The target is a DUF2271 domain-containing protein from Gammaproteobacteria, possibly a single domain of it.

Target sequence: MNKPLLALMLCAVPAMAQPVNIDLTLPEGSGGSHYRPYVAVWVEDASQQAVSTLAVWRKEDDWLKDMRRWWRKAGRYDQGELDAVTSATRKPGQYRLSWDGTDQAGEPVAAGKYRIHVEAAREHGSRSLVSQVIELGGEPARYHLQPTEELGDVIISTGAQ

Starting binder sequence: DKEFKDKKELEKFLGIPFEKLEPDPNPKFKEYSIPVGEYRLYIYVYEDKKGKETYFYDEEEIQ

Co-folded model of the target and the binder:
């Protein structure tokens, strides 16, 4: 076995076993709409390409395109791979999601920089998109993203937080 | 955060003729874009079951 091949294999192993936690808040609705917002949470690599969708909370598939960033990056490409992370809309409250450093197929990704996105869109209403660059396999970090119209506090924790 | 009911409304918002937008090379998706300063503007088209088209806007910082 060649030493360079062994080094390349070791460099491809994810640096940390600790998940990236995304704690998100859905605030009480401010409009007159009866419907809850659709929400997508996903990870992009440094080239701004989708790596993994962590959750899609929706009612009807026809309105998935209202999550404009997520639809463009990931949703329109889905051939059933997202079924396991797709479920109903949520009531106002606090929720935790985790990313284990794998792509959509479950394969570990390299350590490095990734971008976490949370997008919420209400039918005939407002849209919010918040994003945070994180370092997978770096120092533990905690990011507090400011509330928007459709998203309350979003806290992203990396490493041993 | 804009949805437009036709190309005329979209062009008024953009200040750019629709024909100047760059079509997505994938023929499956009706998507167009154009760089403007530090951002790339994206327009994608949604067609309902009756064939009515609406236009959705997104913008993203160029990396």
């Amino acid at each position: 076995m060649n030493k360079p091949l062994l080094a390349l294999m070791l460099c491809a192993v994810p640096a940390m076993a600790q998940p990236v936690n995304i704690d998100l808040t859905l605030p009480e609705g401010s409009g007159g709409s009866h419907y809850r917002p659709y929400v997508a949470v996903w990870v992009e690599d440094a080239s701004q390409q989708a790596v993994s969708t962590l959750a899609v909370w929706r009612k009807e598939d026809d309105w998935l395109k209202d999550m404009r960033r997520w639809w463009r990056k990931a949703g329109r490409y889905d051939q059933g791979e997202l079924d396991a992370v797709t479920s109903a809309t949520r009531k106002p409250g606090q929720y935790r999601l985790s990313w284990d450093g794998t792509d959509q197929a479950g394969e570990p990704v390299a350590a490095g920089k990734y971008r976490i996105h949370v997008e919420a869109a209400r039918e005939h209403g407002s849209r919010s998109l918040v994003s945070q660059v994180i370092e997978l396999g770096g120092e533990p970090a905690r990011y507090h993203l400011q509330p928007t119209e459709e998203l309350g506090d979003v806290i992203i924790s990396t490493g041993a937080q | 955060d804009k949805e437009f009911k036709d190309k005329k409304e979209l062009e008024k918002f953009l200040g750019i003729p629709f024909e100047k937008l760059e079509p997505d090379p994938n023929p499956k998706f009706k998507e167009y874009s154009i760089p403007v300063g530090e951002y790339r503007l994206y327009i994608y088209v949604y067609e309902d079951k009756k064939g009515k088209e609406t236009y959705f806007y997104d913008e993203e910082e160029i990396q």

All structures and binding effects described here come from computer prediction, not laboratory measurement.

## Trial 1: Position 31

What does E31→K do in the binder's second strand? The modelled interaction gets much weaker. Binder E31 forms a salt bridge with target R76 and rests against R72, whereas the lysine variant has no reliable binding pose. A positive charge beside these helix arginines is probably repelled. The starting binder remains the parent sequence.

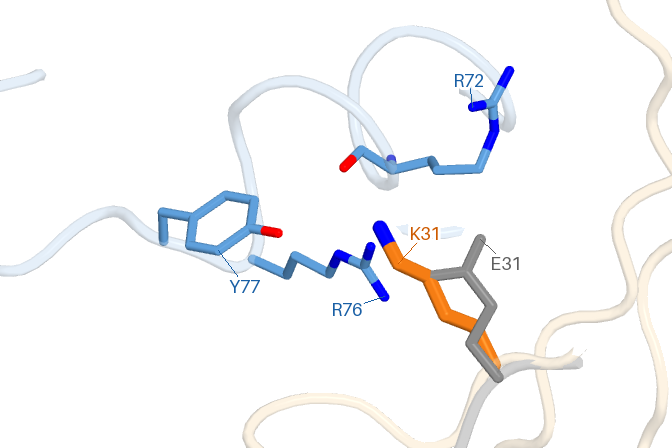
E31→K laid onto the parent pose near target R72, R76 and Y77, with the old side chain gray, the new one orange and target residues blue. These views use one predicted model apiece and draw its polar contacts as dashes; only those that persist from model to model count as bonds in the text.

## Trial 2: Position 2

How does K2→Y fare in the first strand? Predicted binding is essentially unchanged. The lysine only grazes target R68, while tyrosine lies against R68 and D66 and hydrogen-bonds to D66. Added contacts need not bring a net gain, and the mutation is not kept.

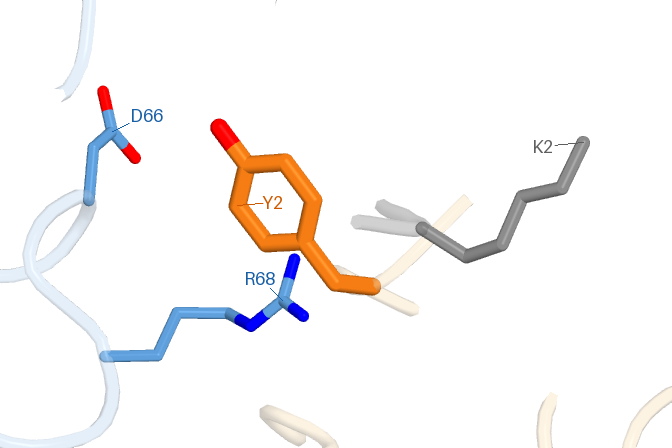
K2→Y beside target D66 and R68.

## Trial 3: Positions 49, 60, 61 and 63

What follows from K49→Q + E60→M + E61→S + Q63→Y? The set is predicted to diminish binding sharply and is dropped. No dependable pose emerges. Binder K49 has no lasting contact to lose, and E61 and Q63 touch only target Q48. But E60, in the fourth strand, hydrogen-bonds to Q48 and forms salt bridges with target R72 and K73. Methionine cannot supply those, making it a suspect, though this trial cannot isolate it.

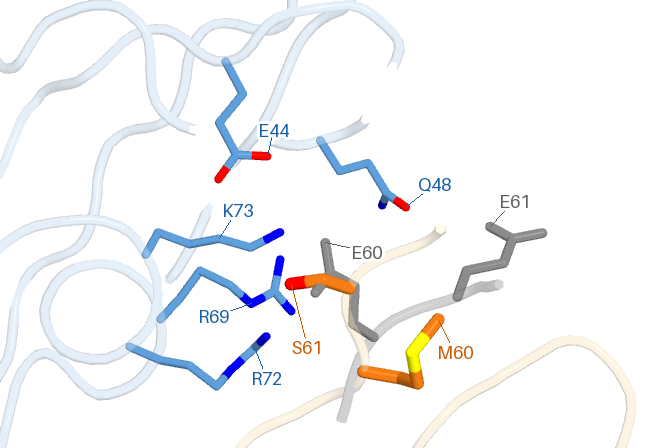
E60→M + E61→S laid onto the parent pose near target Q48, R69, R72 and K73.

## Trial 4: Position 49

Does the loop mutation K49→R make a difference? The modelled interaction stays about as strong. Arginine reaches target D62 for a salt bridge where lysine has no steady partner, and binder E61 gains a backbone hydrogen bond to target Q48. An exposed ion pair may be worth little when water competes for both charges. The parent sequence stands.

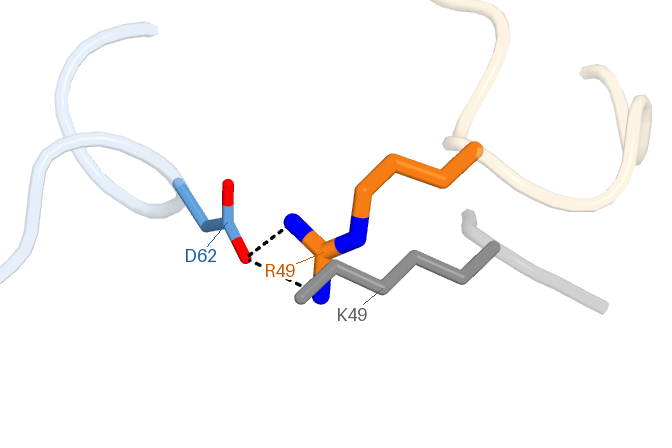
K49→R beside target D62.

## Trial 5: Positions 2, 42, 60 and 61

What about K2→L + Y42→H + E60→V + E61→Q? Predicted binding falls steeply, so none is kept. The model cannot place this variant with confidence. Histidine offers a smaller ring than binder Y42, which lies against target R72 from the third strand, and valine removes the charge at binder position 60. Either could contribute.

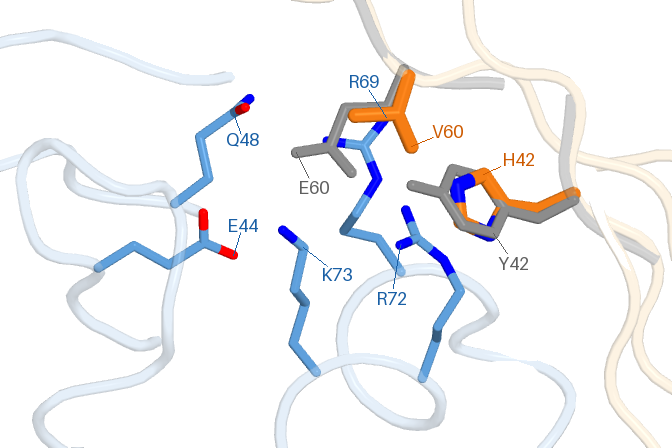
E60→V + Y42→H laid onto the parent pose near target Q48, R69, R72 and K73.

## Trial 6: Positions 44, 56, 59 and 60

How does the binder respond to Y44→H + F56→E + E59→G + E60→D? The modelled interaction becomes far weaker, and the set is discarded. No trustworthy pose remains. In the parent, binder Y44 sits against target R68 and W71 and hydrogen-bonds to the K65 backbone, F56 leans on target K65, and E59's backbone bonds to target R69. Shrinking one ring, removing another, loosening a strand with glycine and shortening an acid are all plausible costs that cannot be separated here.

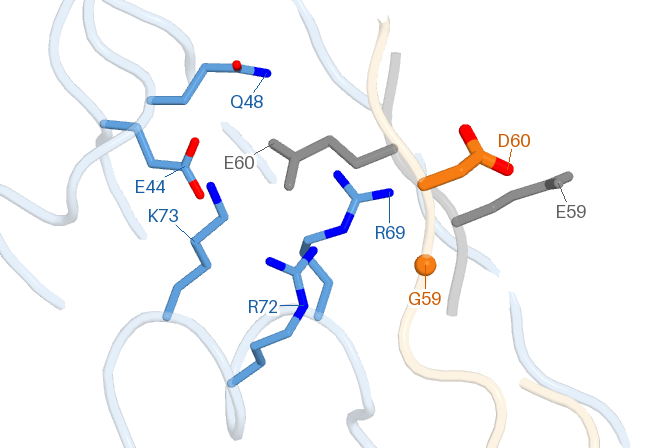
E60→D + E59→G laid onto the parent pose near target Q48, R69, R72 and K73.

## Trial 7: Position 60

What happens with E60→F alone? It is predicted to diminish binding greatly. The model finds no convincing pose, and this time a single mutation is responsible. Phenylalanine cannot reproduce glutamate's salt bridges to target R72 and K73 or its hydrogen bond to Q48. Those seem to outweigh any repulsion from nearby target E44, and binder E60 stays.

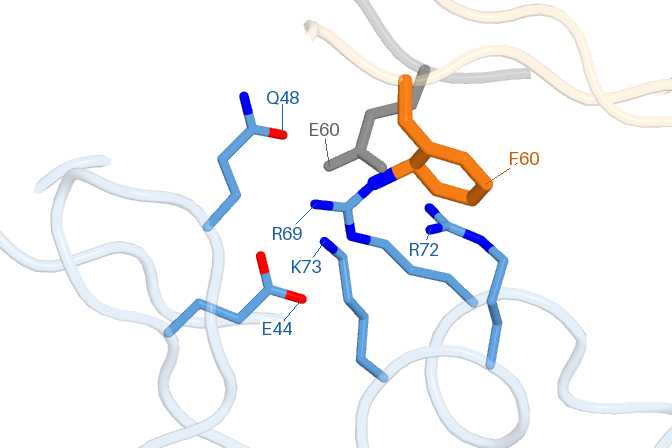
E60→F among target E44, Q48, R69, R72 and K73.

## Trial 8: Positions 2, 29, 46 and 54

Where does K2→L + F29→Y + Y46→F + T54→A lead? The modelled interaction gets much stronger, and this variant becomes the parent sequence. Binder Y29, in a loop, retains the old ring's contact with target R76, leaves Y77 and gains a backbone hydrogen bond with K65. Binder F46, in the third strand, meets target W63 instead of K65. Binder L2 still only brushes target R68, and position 54 still has no steady contact.

Unchanged binder residues also find new partners. D24 forms a salt bridge with target R76, E31 gives up resting on target R72 and hydrogen-bonds to W71, and Y44 trades its bond to the target K65 backbone for one to R72. Binder D58 stops resting on target R69. The gain may reflect this broad resettling, and no single mutation can claim it.

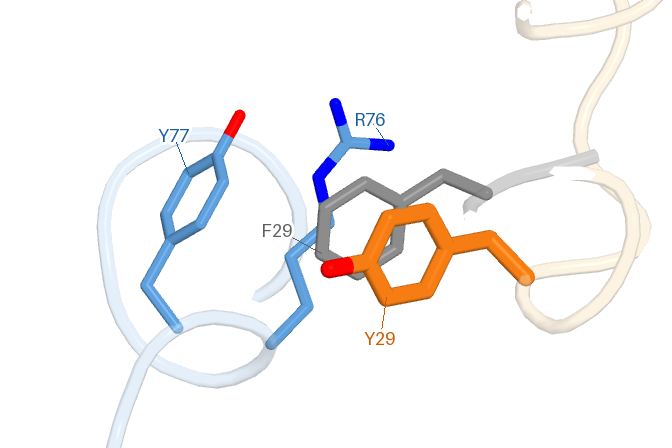
F29→Y beside target R76 and Y77.

## Trial 9: Position 56

What is the effect of F56→H in the fourth strand? Predicted binding declines, and the parent sequence is retained. Phenylalanine spans target K65, D66 and R68, but histidine touches only R68, and binder E31 loses its hydrogen bond to target W71. Lysine and arginine have long hydrocarbon stems, which the larger, less polar ring probably covers better.

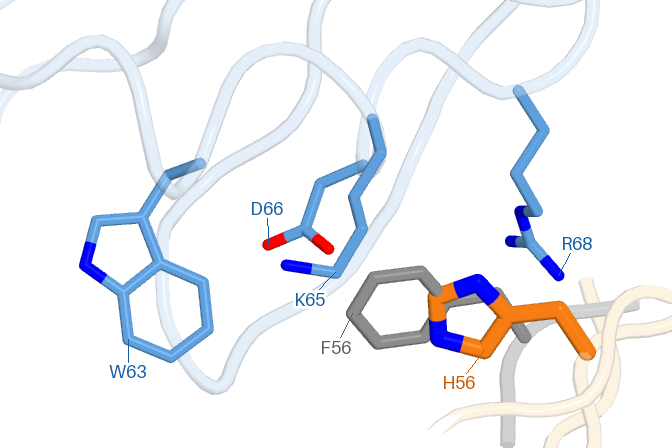
F56→H near target K65, D66 and R68.

## Trial 10: Position 31

How does E31→Q compare with the parent sequence? The modelled interaction is much weaker, so it is set aside. Glutamine replaces the salt bridge to target R76 with a hydrogen bond and touches R72, but loses the bond to W71. Binder Y57 also loses its backbone hydrogen bond to target R68. The damage thus extends beyond one charge and may reflect a poorer fit against the helix.

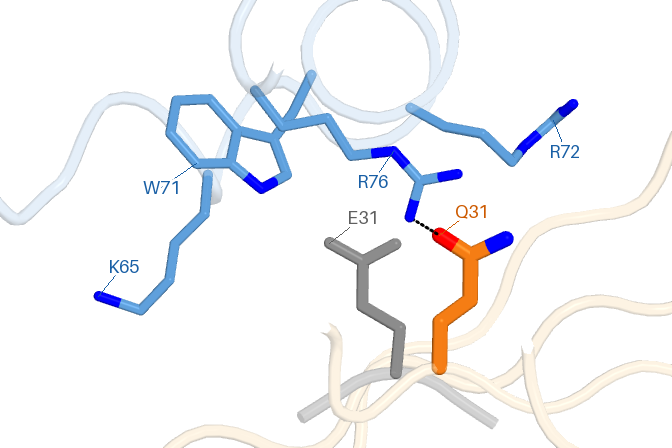
E31→Q near target W71, R72 and R76.

## Trial 11: Positions 29, 42, 60 and 63

What comes of Y29→M + Y42→S + E60→D + Q63→M? Together they are predicted to diminish binding severely and are not adopted. The variant lacks a credible pose. It removes the binder rings lying against target R76 and R72 and alters the contact with Q48. Aspartate preserves the charge at binder position 60 but may be too short to pair with target R69, R72 and K73. The individual costs are unknown.

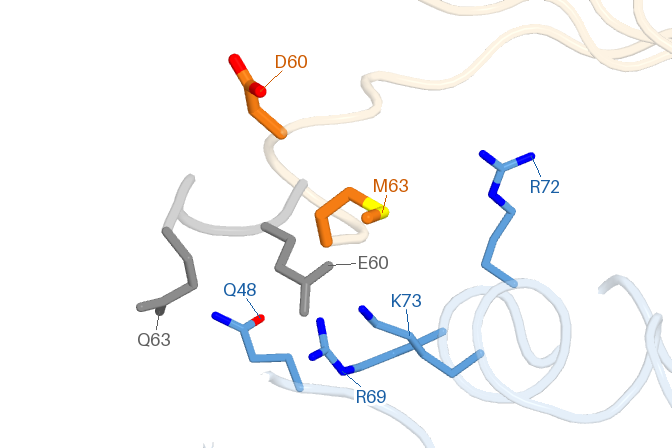
E60→D + Q63→M near target Q48, R69, R72 and K73.

## Trial 12: Position 44

What does Y44→E do in the third strand? The modelled interaction weakens greatly, and tyrosine stays. Its ring lies against target K65, R68 and R72, with hydrogen bonds to R72 and the R68 backbone. Glutamate makes a salt bridge with R68 and a hydrogen bond to W71, but the binder shifts. Although binder Y29 now meets target Y77, the binder's D24, E31 and F56 lose contacts with target R76, W71 and D66, respectively. Opposite charge apparently cannot replace a broad ring here.

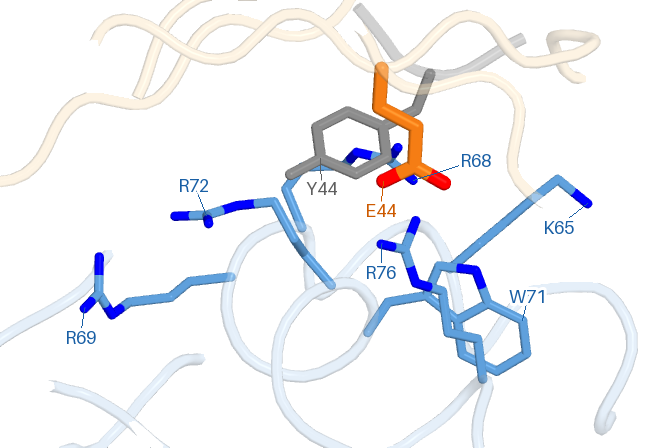
Y44→E near target K65, R68, W71 and R72.

## Trial 13: Position 31

And E31→V? It is predicted to boost binding, and valine joins the parent sequence. It gives up the salt bridge to target R76 and the hydrogen bond to W71, nestling against the W71 ring instead. Binder Y29 and F46 now touch that tryptophan too. This small hydrophobic cluster seems to outweigh further losses, including binder D58's salt bridge to target R72 and binder Y44's bond to the target R68 backbone. Position 31 therefore does not need a negative charge, and charge loss alone cannot explain the glutamine result.

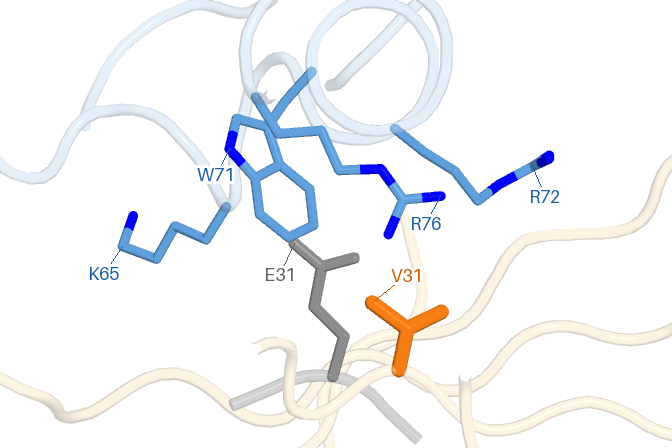
E31→V near target W71, R72 and R76.

## Trial 14: Position 60

How does E60→N turn out? Predicted binding drops heavily, and the mutation is dropped. The model settles on no reliable pose. Asparagine is polar, but it is shorter than glutamate and neutral, so it cannot keep the salt bridges to target R69, R72 and K73. Polarity by itself appears insufficient.

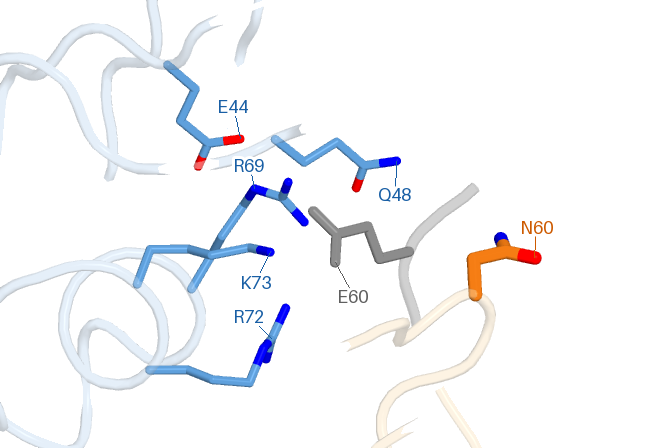
E60→N among target Q48, R69, R72 and K73.

## Trial 15: Positions 29, 31, 46 and 63

What results from Y29→R + V31→I + F46→Y + Q63→G? The modelled interaction gets far weaker, leaving the parent sequence in place. Binder R29 hydrogen-bonds to the backbone of target W71 and R72 instead of lying against W71 and R76. Binder I31 touches target R72 rather than W71, and Y46 leaves target L64 and W71 while bonding to the K65 backbone. Binder G63 makes a backbone bond to target Q48. Binder Y44 also loses target W71, so the cluster around it dissolves. That likely matters, whichever mutations cause it.

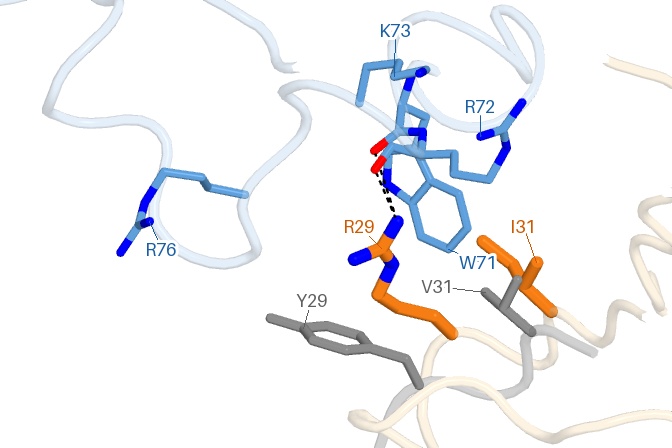
Y29→R + V31→I near target W71, R72 and R76.

## Trial 16: Position 42

Does Y42→F change the prediction? The modelled interaction holds roughly level. Phenylalanine loses the hydrogen bond to target R72 but still lies against it, suggesting that the ring matters more than the hydroxyl. With no clear gain, tyrosine is retained.

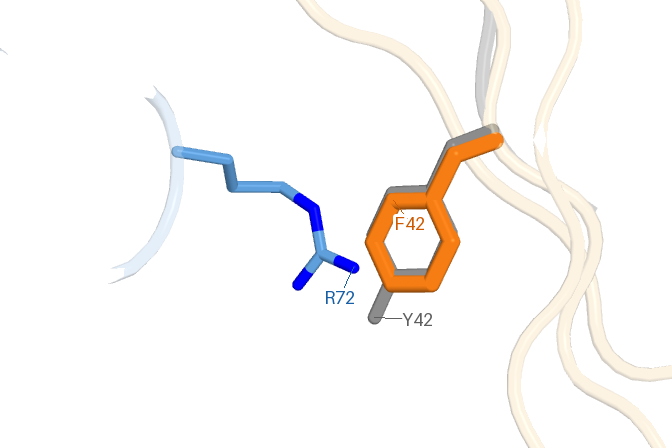
Y42→F beside target R72.

## Trial 17: Positions 56, 58, 60 and 63

How does F56→Y + D58→W + E60→D + Q63→S perform? The combination is predicted to diminish binding markedly and is not carried forward. Its pose is too uncertain to read. Bulky, neutral tryptophan cannot make binder D58's salt bridges to target R69 and R127, while the acid at binder position 60 is shortened. Both could hurt, but neither is separated from the other mutations.

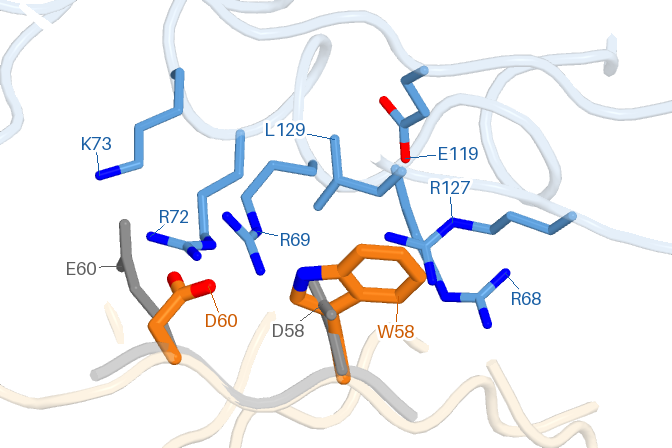
E60→D + D58→W laid onto the parent pose near target R69, R72, K73 and R127.

## Trial 18: Positions 2, 44, 57 and 60

What do L2→F + Y44→F + Y57→L + E60→Q bring? The modelled interaction is far weaker, and the parent sequence stays. No firm pose is found. Binder position 44 loses the hydroxyl that can bond to target R72, and position 60 loses its charge. Binder Y57 bonds to target R68 through its backbone, which leucine could in principle preserve. The cause remains unresolved.

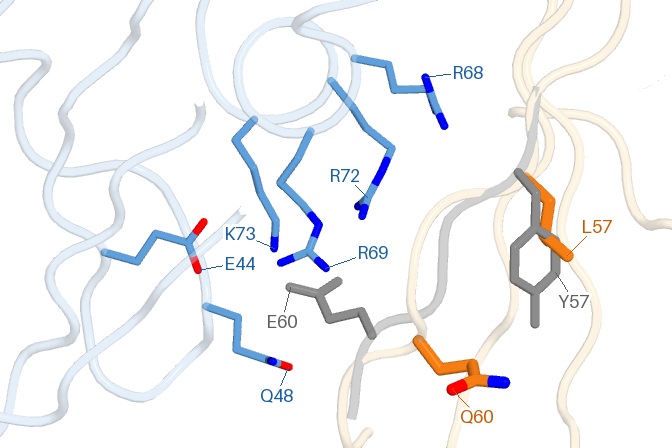
E60→Q + Y57→L laid onto the parent pose near target R68, R69, R72 and K73.

## Trial 19: Position 60

What does E60→Q do by itself? Predicted binding is greatly diminished, so glutamate is kept. Glutamine has nearly the same shape and hydrogen-bonds to target Q48, R72 and K73, yet the salt bridges and the contact with R69 vanish. This close comparison suggests that the negative charge itself matters.

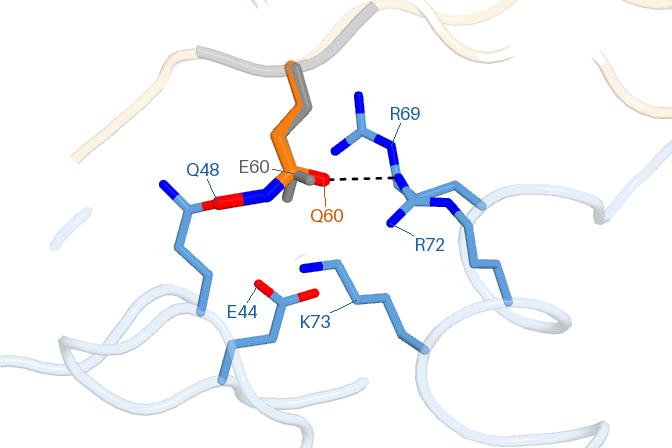
E60→Q among target Q48, R69, R72 and K73.

## What this target wants

The best design carries K2→L + F29→Y + E31→V + Y46→F + T54→A. It has a confidently predicted interface and a much stronger modelled interaction than the starting binder.

Final binder sequence: DLEFKDKKELEKFLGIPFEKLEPDPNPKYKVYSIPVGEYRLYIYVFEDKKGKEAYFYDEEEIQ

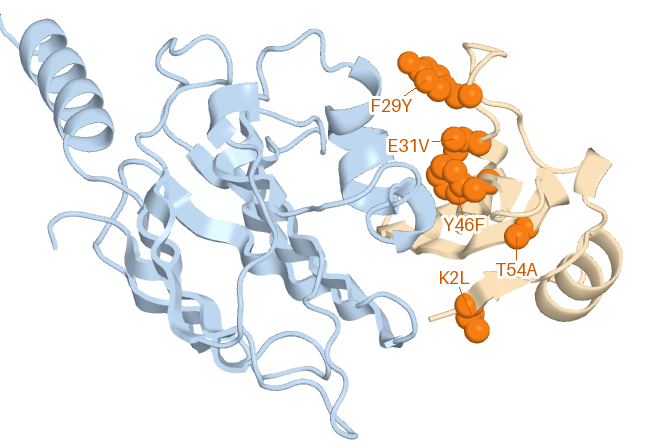
The final complex, with the target pale blue, the binder pale orange and side chains that differ from the start as orange spheres.

The predictions favor acids facing the target's basic residues. Binder E60 is the clearest case, pairing with target R69, R72 and K73. Binder D58 reaches target R69 and R127, and D24 reaches target R76, though neither is tested alone. The backbone of binder positions 57, 59 and 61 adds hydrogen bonds to target R68, R69 and Q48.

They also favor a hydrophobic cluster around target W71, built from binder V31 and the rings of Y29, Y44 and F46. Binder F56 covers target K65 and R68, and either tyrosine or phenylalanine at binder position 42 suits target R72.

The predictions argue against neutralizing binder position 60, placing lysine or glutamine at 31, or trading the rings at 44 and 56 for glutamate and histidine, respectively. Extra polar contacts from binder positions 2 and 49 offer little predicted benefit.